# Designing a Minibinder for an AAA Domain: Mutations at the Interface

The target is the Rad50/SbcC-type AAA domain-containing protein from Leptotrichia.

Target sequence: MEFYLLEFRLNGIKNIEKTIEISFYKQDIRNFNRENYNVKGIFGRNGIGKTAVIKGIEILRNIVLDSDYLILKSSLLNEIISKKLKECYLSAEFLVVDKNNKKHIFEHSISLKIENGKIIITKEIINKKS

Starting binder, the first working design: MKEVEEKVSKYLKRVYPKMGENFDDDDSFAERVPYMAGYVLLLDVVIRSLENGIEDGFRYELN

Modelled complex:
Amino acid sequence: MEFYLLEFRLNGIKNIEKTIEISFYKQDIRNFNRENYNVKGIFGRNGIGKTAVIKGIEILRNIVLDSDYLILKSSLLNEIISKKLKECYLSAEFLVVDKNNKKHIFEHSISLKIENGKIIITKEIINKKS
Amino acid sequence: MKEVEEKVSKYLKRVYPKMGENFDDDDSFAERVPYMAGYVLLLDVVIRSLENGIEDGFRYELN
């Protein structure tokens, strides 16, 4: 079973206020070809906010792995989430190629908000797109 | 891998608190667990690749 990150979207992390969208596969996904899946050079010297992207992906991962993550790491998240917006949005689109070579595309999206120093989930979805 | 699947299972039960809640597709809860487990492990690979520079993409194979 194979897994591919297709797209990552974020705002409200560190100094990123407007949503940035990072595409890892720009071709028609119905004709997905793993030989054309190439991510080299996506994060260049351009100041795309690589650290913010790493932190955003860590949040998505840790929310799944640790049911108490938002409570235990609230101090860290208060520092990472934009102090101006006091909220963030994180979205990952991923492809699963199962053992029968059937393709499944999912979206994992989370919105967080700071209220009185507490981290509140305001959106949490796992959608299948195909 | 079983530890990751257990954590994923707990997560999916929080997001979909009723057993047998319909997804918008044919996938069962049991099918979603390994999909989300592999997704979490994929994110681990992505984090490491970004921290160490981009090498060979953001993909993961689960057997």
């Amino acid at each position: 079973m194979e897994f591919y990150l297709l797209e990552f979207r974020l705002n409200g992390i560190k100094n990123i206020e407007k949503t940035i969208e990072i595409s890892f596969y720009k071709q028609d996904i119905r004709n997905f070809n793993r030989e054309n899946y190439n991510v080299k050079g996506i994060f260049g010297r351009n100041g795309i906010g690589k650290t913010a992207v790493i932190k955003g992906i860590e949040i998505l991962r840790n929310i799944v792995l640790d049911s108490d993550y938002l409570i235990l790491k609230s101090s860290l998240l208060n520092e990472i989430i934009s102090k101006k917006l006091k909220e963030c949005y994180l979205s990952a689109e991923f492809l699963v190629v199962d053992k029968n070579n059937k393709k499944h595309i999912f979206e994992h999206s989370i919105s967080l908000k700071i209220e009185n120093g507490k981290i509140i989930i305001t959106k949490e979805i796992i959608n299948k797109k195909s | 891998m079983k530890e990751v699947e257990e954590k994923v299972s707990k997560y999916l039960k929080r997001v979909y608190p009723k057993m047998g809640e319909n997804f918008d597709d044919d996938d069962s809860f049991a099918e979603r667990v390994p999909y989300m487990a592999g997704y979490v492990l994929l994110l681990d690979v992505v984090i490491r690749s970004l921290e160490n520079g981009i090498e060979d993409g953001f993909r993961y194979e689960l057997n």

Every structure and every effect on binding below is computed, a reasonable guess from a predictive model and not a measurement.

## Helix 2 and the First Strand

Problem: Is p.Tyr39Ile/p.Asp44Tyr/p.Leu62Trp something I'd regret ordering, binding-wise? On binder helix 2, Tyr39 packs on the target's Ala92, Phe94 and His108 and hydrogen-bonds to His108, while Asp44 forms a salt bridge with target Arg61. On the binder's strand, Leu62 packs on target Phe3 and pairs with Met1 through its backbone.

Solution: Probably; predicted binding gets worse, and the working design stays as it was. Ile39 still packs on Phe94 but loses the His108 hydrogen bond. Tyr44 lies against Arg61 without the salt bridge, and Trp62 keeps its strand pairing. The two lost polar contacts may explain the drop, though the mutations aren't separated.

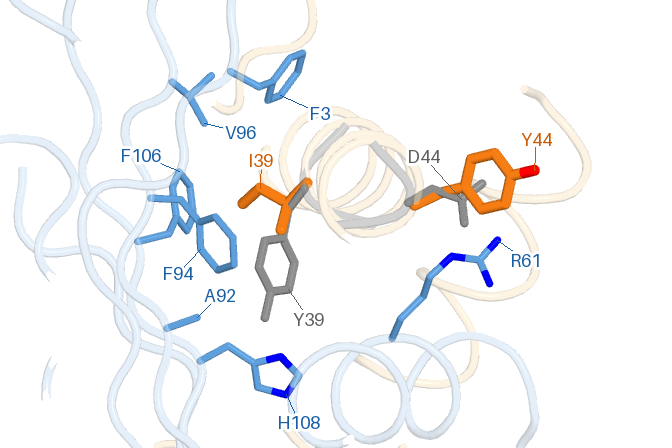
Binder mutations p.Tyr39Ile and p.Asp44Tyr (old side chains gray, new ones orange) near target residues Arg61, Phe94 and His108 (blue). Each close-up shows one of several predicted models, with close polar atoms joined by dashes; the text goes by what most predictions agree on, which may be fewer bonds.

Problem: Briefly: p.Leu12Ile/p.Pro34Trp/p.Glu55Tyr and binding? Leu12 (helix 1) and Pro34 (helix 2) make only slight contact with target Ile126 and Phe3, respectively. Glu55, in the loop after helix 2, has no steady partner.

Solution: No real effect is predicted, so the working design is kept. Tyr55 packs on the target's Val39, Lys40 and Phe43, and hydrogen-bonds to Lys50 and the backbone of Phe43. Ile12 and Trp34 add little. Binder Tyr35 loses a hydrogen bond to target His104, which may offset some of the gain.

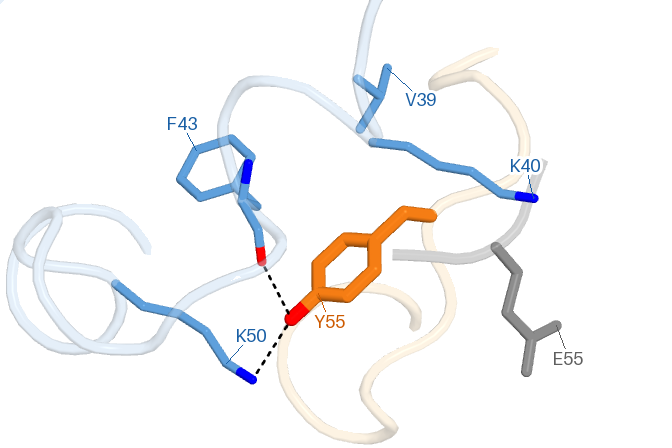
Binder mutation p.Glu55Tyr beside target residues Val39, Lys40, Phe43 and Lys50.

Problem: Is the interaction with the target likely to be reinforced by p.Asp25Asn/p.Arg59Lys/p.Glu61Thr? Asp25, in the loop between the helices, packs on target Lys128. On the strand, Arg59 packs on target Tyr4, and Glu61 sits uncomfortably near target Glu2, both negatively charged.

Solution: No, it is likely left about as is, and the working design doesn't change. Lys59 keeps Tyr4 and gains a salt bridge with Glu2, and Thr61 removes the like charge. Asn25, however, loses Lys128. Better charge matching at one end may be balanced by the loss at the other.

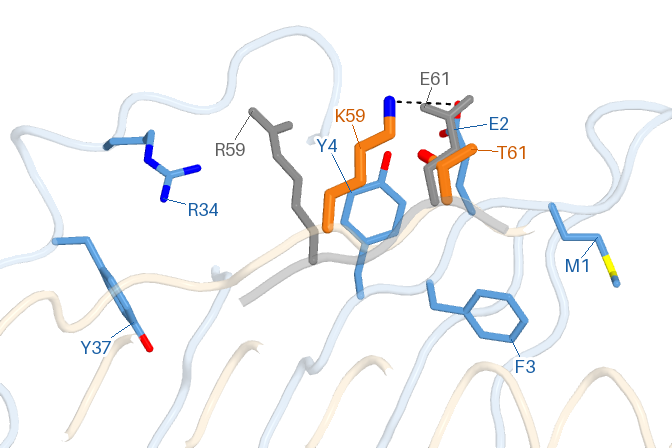
Binder mutations p.Arg59Lys and p.Glu61Thr near target residues Glu2 and Tyr4.

## The Faces of Helices 1 and 2

Problem: So if I introduce p.Tyr11Ile/p.Tyr39Phe/p.Ile47Glu, does binding go down? Tyr11, on helix 1, packs on the target's Ile63, Val64, Glu124 and Ile126 and hydrogen-bonds to His108 and Glu124. Tyr39 makes the contacts described earlier, and Ile47 (helix 2) packs on target Ile57 and Glu58.

Solution: Yes, it is predicted to drop a long way, and the working design stands. Ile11 keeps only Val64. Phe39 retains its packing but not the hydrogen bond to His108. Glu47 gains a salt bridge with Arg61 but places a negative charge near Glu58. Isoleucine has neither the ring nor the hydroxyl of Tyr11, a likely part of the loss.

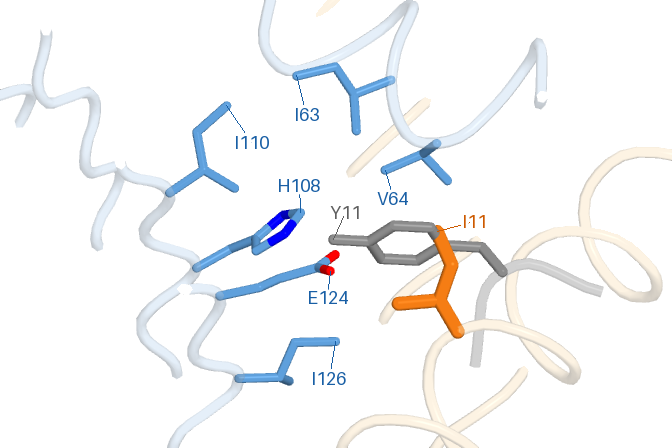
Binder mutation p.Tyr11Ile near target residues Ile63, Val64, His108, Glu124 and Ile126.

Problem: Is p.Tyr11Lys/p.Leu42Met/p.Val46Leu something I'd regret ordering, binding-wise? Tyr11 has the same rich set of contacts as before. On helix 2, Leu42 packs on the target's Phe3, Tyr4 and Leu5, and Val46 on Leu5.

Solution: Probably; predicted binding gets worse, and this variant is not carried forward. Lys11 forms a salt bridge with Glu124 and bonds to the backbone of Ile63, but it gives up Ile126 and His108. Met42 matches the old leucine's contacts, while Leu46 swaps Leu5 for Ile57. Lysine suits Glu124 by charge, but perhaps can't replace the aromatic packing.

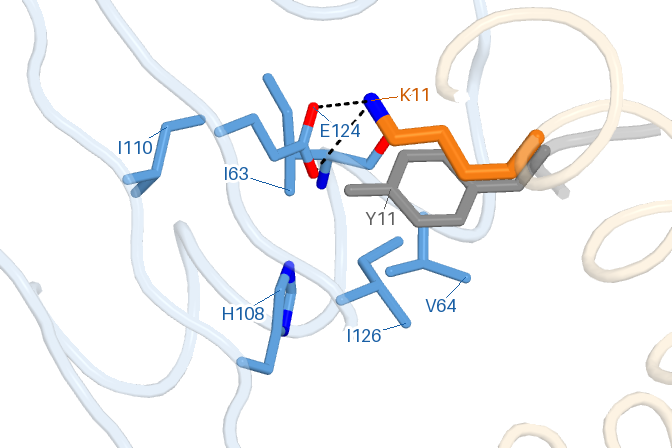
Binder mutation p.Tyr11Lys near target residues Ile63, Val64, His108, Glu124 and Ile126.

Problem: Briefly: p.Glu21Val/p.Pro34Leu/p.Asp44Ser and binding? Glu21, in the loop between the helices, has no steady target contact. Pro34 brushes target Phe3, and Asp44 holds Arg61 by a salt bridge.

Solution: It improves, by prediction, and this variant becomes the working design. Ser44 replaces the salt bridge with a hydrogen bond to Arg61, Val21 comes loosely near Ile126, and Leu34 changes little. Nearby, binder Lys18 gains a salt bridge with target Glu124, and Gly20 and Asn22 pair with Ile126 through their backbones. These loop contacts may drive the gain, but no single mutation can be credited.

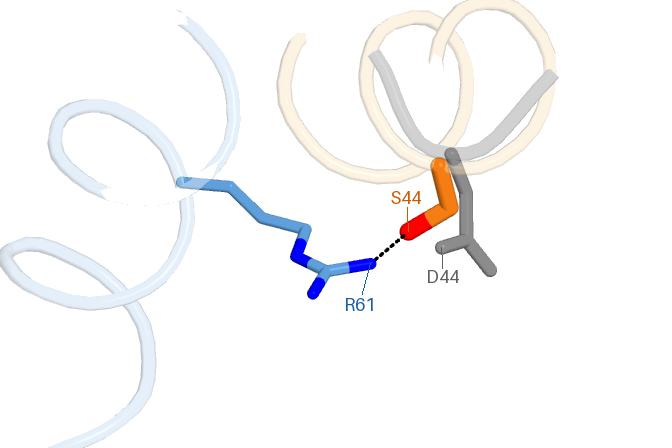
Binder mutation p.Asp44Ser beside target residue Arg61.

## The Interhelical Loop and the Strand Edge

Problem: Is the interaction with the target likely to be reinforced by p.Asn22Gln/p.Leu42Tyr/p.Glu61Leu? Loop residue Asn22 pairs by backbone with target Ile126 and Lys128 and packs on Asn127. Leu42 packs on Phe3, Tyr4 and Leu5, and Glu61 still sits near Glu2.

Solution: No, it is likely left about as is; the working design is retained. Tyr42 keeps its packing and adds hydrogen bonds to Tyr37 and the backbone of Leu5. Leu61 packs on Glu2. Gln22, though, loses its steady contacts, and the Lys18 salt bridge disappears too. Gains on helix 2 may be paying for losses in the loop.

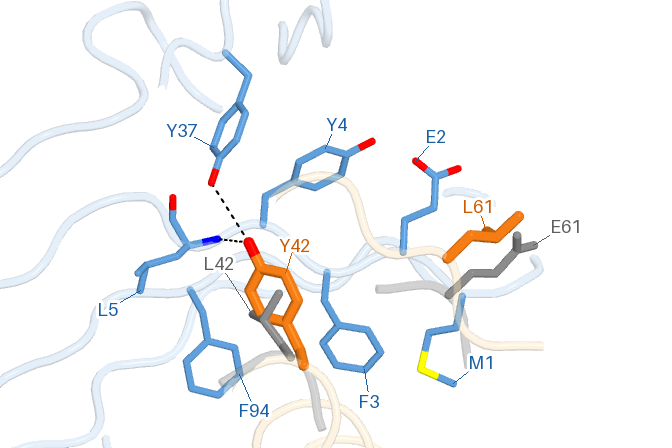
Binder mutations p.Leu42Tyr and p.Glu61Leu near target residues Glu2, Phe3, Tyr4, Leu5 and Tyr37.

Problem: So if I introduce p.Val8Tyr/p.Val15Tyr/p.Glu55Phe, does binding go down? On helix 1, Val8 lightly touches target Val64, and Val15 lightly touches Glu124 and Ile126. Glu55 now hydrogen-bonds to the backbone of target Gly41.

Solution: Yes, a large drop is predicted, and the working design stays put. Phe55 packs on Val39, Lys40 and Phe43, and Tyr8 on Val64, but Tyr15 finds no steady partner and Lys18 loses Glu124. An aromatic residue at 55 came without a loss earlier, so the added bulk on helix 1 is the likelier problem, though no variant isolates it.

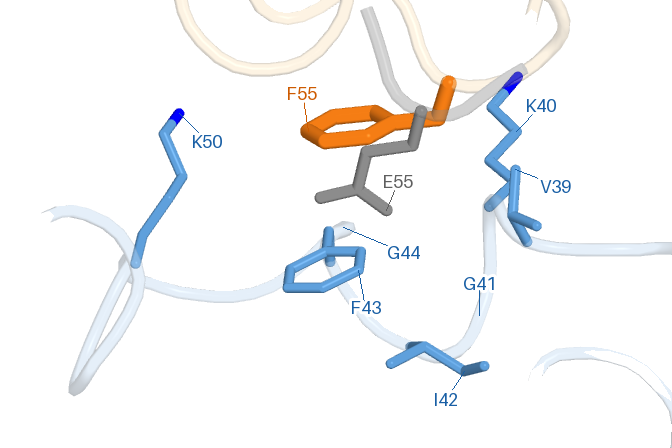
Binder mutation p.Glu55Phe near target residues Val39, Lys40, Gly41 and Phe43.

Problem: Is p.Phe23Ile/p.Asp27Glu/p.Glu61Thr something I'd regret ordering, binding-wise? In the loop, Phe23 packs on target Phe106 and Ile126, and Asp27 forms a salt bridge with Lys128. Glu61 faces Glu2.

Solution: Not really; predicted binding is about unchanged, and so is the working design. Ile23 and Glu27 lose their steady contacts, and Gly20 and Asn22 lose their backbone bonds with Ile126. Thr61 now packs on Glu2. Relieving the like charge there may compensate, but the contacts don't fully explain so steady a result.

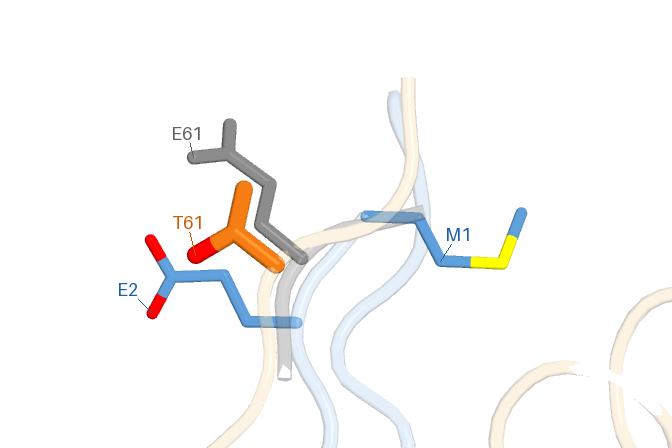
Binder mutation p.Glu61Thr beside target residues Met1 and Glu2.

## Around Tyr11 and Its Neighbors

Problem: Briefly: p.Tyr11Phe/p.Glu55Asp/p.Asp56Glu and binding? Tyr11 combines packing with hydrogen bonds to His108 and Glu124. Glu55 bonds to the backbone of Gly41, and Asp56, next in the loop, lightly touches target Val39 and Lys40.

Solution: Almost no effect is predicted, and the working design remains. Phe11 loses both hydrogen bonds but still packs on Ile63, Val64 and Ile126. Asp55 shifts to Lys40, and Glu56 behaves like the old aspartate. The large aromatic ring may matter more here than the hydroxyl.

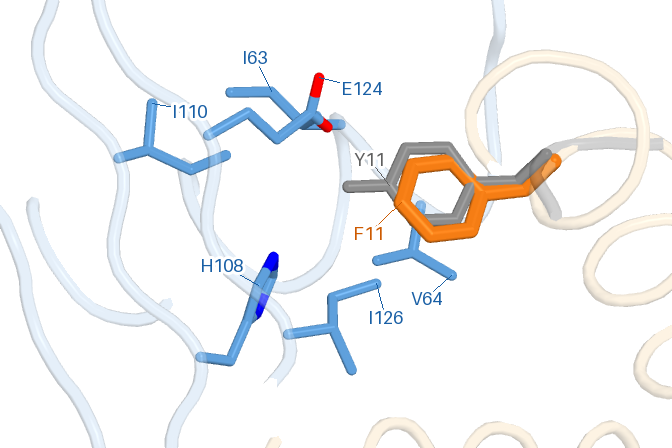
Binder mutation p.Tyr11Phe near target residues Ile63, Val64, His108, Glu124 and Ile126.

Problem: Is the interaction with the target likely to be reinforced by p.Gly20Asn/p.Leu34Trp/p.Met36Ile? Gly20 pairs with Ile126 by backbone, Leu34 only grazes Phe3, and Met36, on helix 2, packs on target His108 and Ile126.

Solution: No, it is likely left about as is, and the working design holds. Asn20 keeps the backbone bond, packs on Ile125 and hydrogen-bonds to the backbone of Glu124. Trp34 still makes only slight contact, and the shorter Ile36 loses His108. The polar gain and the packing loss may cancel.

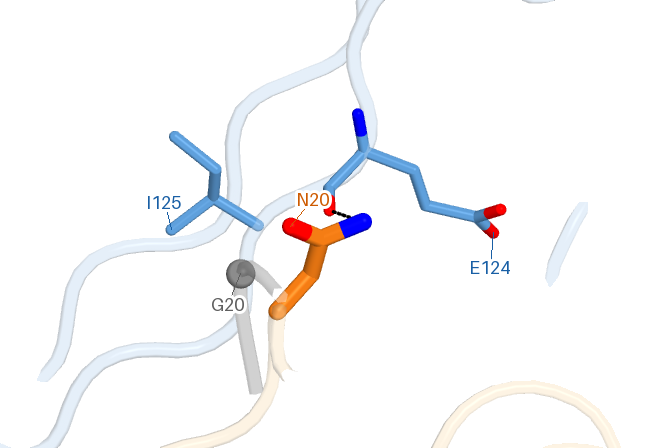
Binder mutation p.Gly20Asn beside target residues Glu124 and Ile125.

Problem: So if I introduce p.Arg14Phe/p.Phe23Thr/p.Val40Tyr, does binding go down? Arg14 (helix 1) packs on target Ser67, Phe23 on Phe106 and Ile126, and Val40 (helix 2) on Val64 and Leu65.

Solution: Yes, it is predicted to drop sharply, and the working design is unchanged. Phe14 loses Ser67, and Thr23 only skims Lys128. Tyr40 reaches more of the target, including Arg61 and His108, yet binder Tyr11 loses Ile63 and its bond to His108. The larger side chain may be crowding Tyr11.

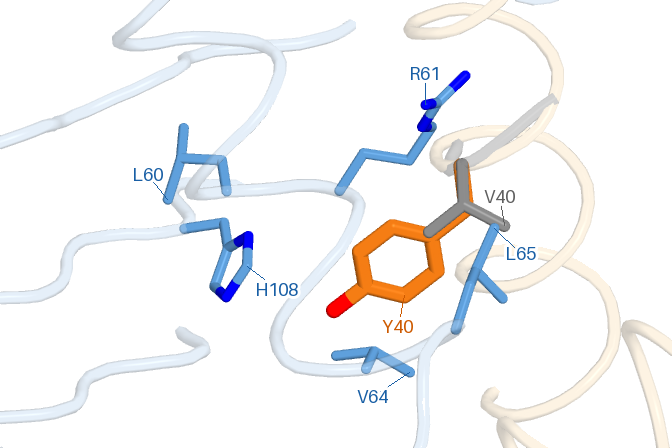
Binder mutation p.Val40Tyr near target residues Arg61, Val64, Leu65 and His108.

Problem: Is p.Tyr11His/p.Asn22Thr/p.Leu62Lys something I'd regret ordering, binding-wise? Tyr11 and Asn22 have their familiar contacts, and Leu62 packs on Phe3 while pairing with Met1.

Solution: Probably; predicted binding gets worse, and the working design is not replaced. His11 bonds to Glu124 and the backbone of Ile63 but loses Ile126 and His108. Thr22 keeps its backbone pairing. Lys62 does too, but no longer packs on Phe3. A smaller, more polar ring at 11 and a charge at 62 both seem poorly suited to greasy neighbors.

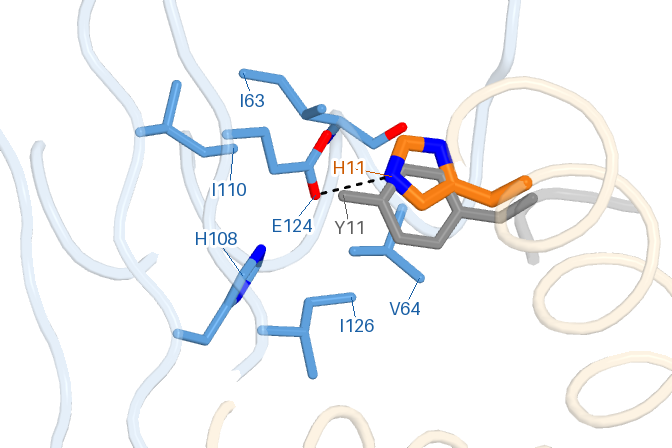
Binder mutation p.Tyr11His near target residues Ile63, Val64, His108, Glu124 and Ile126.

## The Helix 2 End and the Strand

Problem: Briefly: p.Gly53Ala/p.Phe58Glu/p.Glu61Asp and binding? Gly53, near the end of helix 2, grazes target Lys50. Phe58 packs on the target's Phe24, Tyr37 and Val39, and its backbone bonds to Leu5 and Tyr37. Glu61 faces Glu2.

Solution: Little net effect is predicted, and the working design stays. However, the binder shifts on the target. Glu58 loses all its steady contacts, Ala53 grazes Phe43, and Asp61 finds a salt bridge with Arg45. That new charge pair may help offset the losses, so this result doesn't show that Phe58 is dispensable in the original pose.

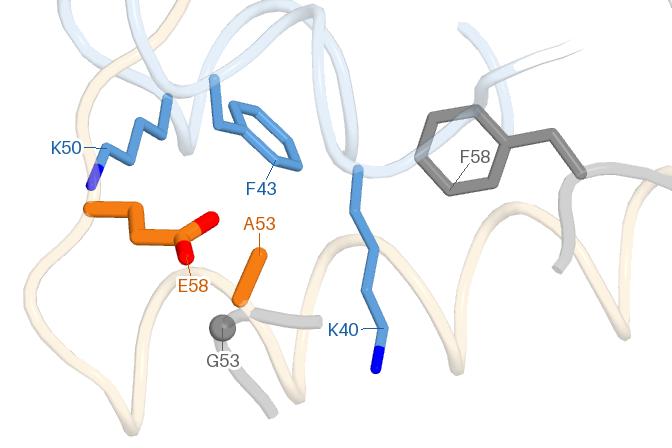
Binder mutations p.Phe58Glu and p.Gly53Ala near target residues Lys40, Phe43 and Lys50, with the old binder laid onto the new pose.

Problem: Is the interaction with the target likely to be reinforced by p.Tyr11Ala/p.Phe58Asn/p.Leu62Met? Tyr11 and Phe58 both pack against several target residues, and Leu62 lies on Phe3.

Solution: No, it is likely undermined, and the working design is kept. Ala11 barely reaches Val64. Asn58 gives up Phe24, Tyr37 and Val39 for slight contact with Phe3, Tyr4 and Leu5. Met62 keeps its old contacts. Two large aromatic side chains have become small ones, which probably leaves hydrophobic surface uncovered.

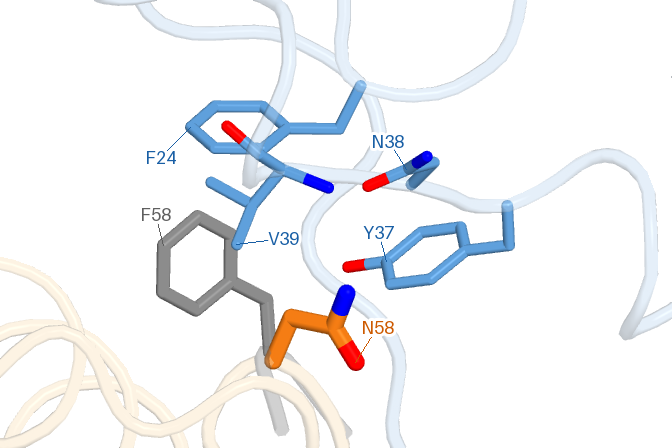
Binder mutation p.Phe58Asn near target residues Phe24, Tyr37 and Val39.

Problem: So if I introduce p.Tyr16Leu/p.Met19Gln/p.Glu61Thr, does binding go down? Tyr16, on helix 1, and Met19, in the following loop, have no steady target contact in the working design. Glu61 still faces Glu2.

Solution: No, it is predicted to go up, and this variant becomes the working design. Leu16 remains without a partner, Gln19 lightly touches Glu124, and Thr61 lightly touches Met1 and Glu2. Removing the like charge may help, but p.Glu61Thr appeared twice before without a gain, and the contacts don't explain the rest.

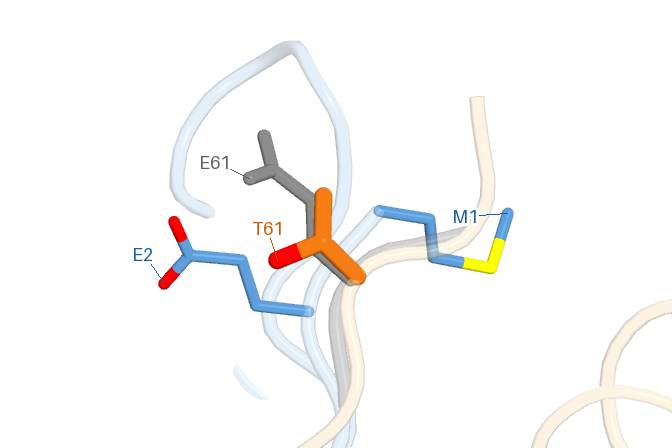
Binder mutation p.Glu61Thr beside target residues Met1 and Glu2.

Problem: Is p.Lys7Arg/p.Ser49Ala/p.Tyr60His something I'd regret ordering, binding-wise? Lys7 (helix 1) packs on target Leu65, Ser49 (helix 2) touches nothing steadily, and Tyr60, on the strand, packs on Phe3 and pairs with it by backbone.

Solution: Probably; predicted binding gets worse, and the working design stands. Arg7 adds a hydrogen bond to the backbone of Leu65, and Ala49 is still without a contact. His60 keeps the backbone pairing but loses its packing on Phe3, perhaps because its ring is smaller and more polar.

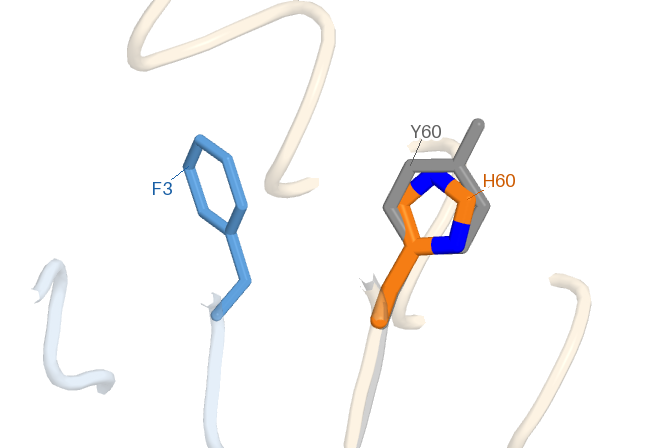
Binder mutation p.Tyr60His beside target residue Phe3.

The best design overall is therefore the working design carrying p.Glu21Val/p.Pro34Leu/p.Asp44Ser and p.Tyr16Leu/p.Met19Gln/p.Glu61Thr.

Final binder sequence: MKEVEEKVSKYLKRVLPKQGVNFDDDDSFAERVLYMAGYVLLLSVVIRSLENGIEDGFRYTLN

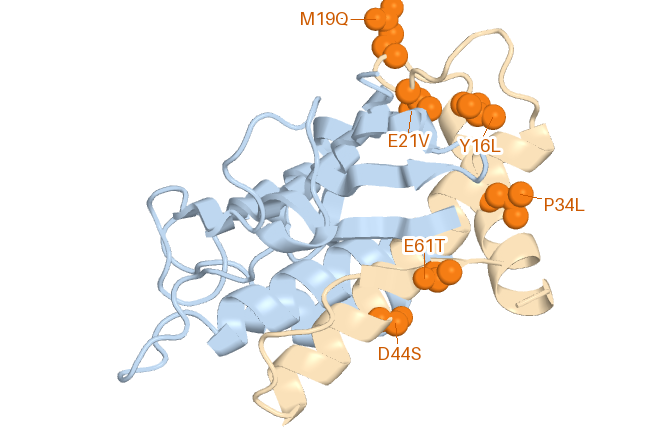
The whole final complex, with the target pale blue, the binder pale orange and the side chains that differ from the start shown as orange spheres.

## What This Target Wants from a Binder

The predictions favor a large aromatic residue at position 11, set against the target's Ile63, Val64 and Ile126. Tyrosine serves well and phenylalanine holds up, while isoleucine, lysine, histidine and alanine all appear in weaker variants. Tyr39 looks worth keeping for Phe94 and His108, although its replacements were never tested alone.

Along the target's first strand, keep the backbone pairing of Phe58, Tyr60 and Leu62, with hydrophobic side chains facing Phe3, Phe24 and Val39. Position 42 suits leucine, and tyrosine is tolerated. Opposite Arg61, position 44 does well with a small polar serine.

In the loop, Lys18 can meet Glu124, Asp24 and Asp27 can meet Lys128, and the backbones of Gly20 and Asn22 can pair with Ile126. Individually these contacts seem replaceable. Position 55 accepts varied side chains without clear benefit.

Avoid a negative charge beside Glu2; threonine at 61 is the safer choice, though its own contribution is unproven. Be wary of extra bulk at positions 8, 15 and 40, which appears only in variants with large predicted losses. Above all, more contacts at one residue don't guarantee a better design if its neighbors lose theirs.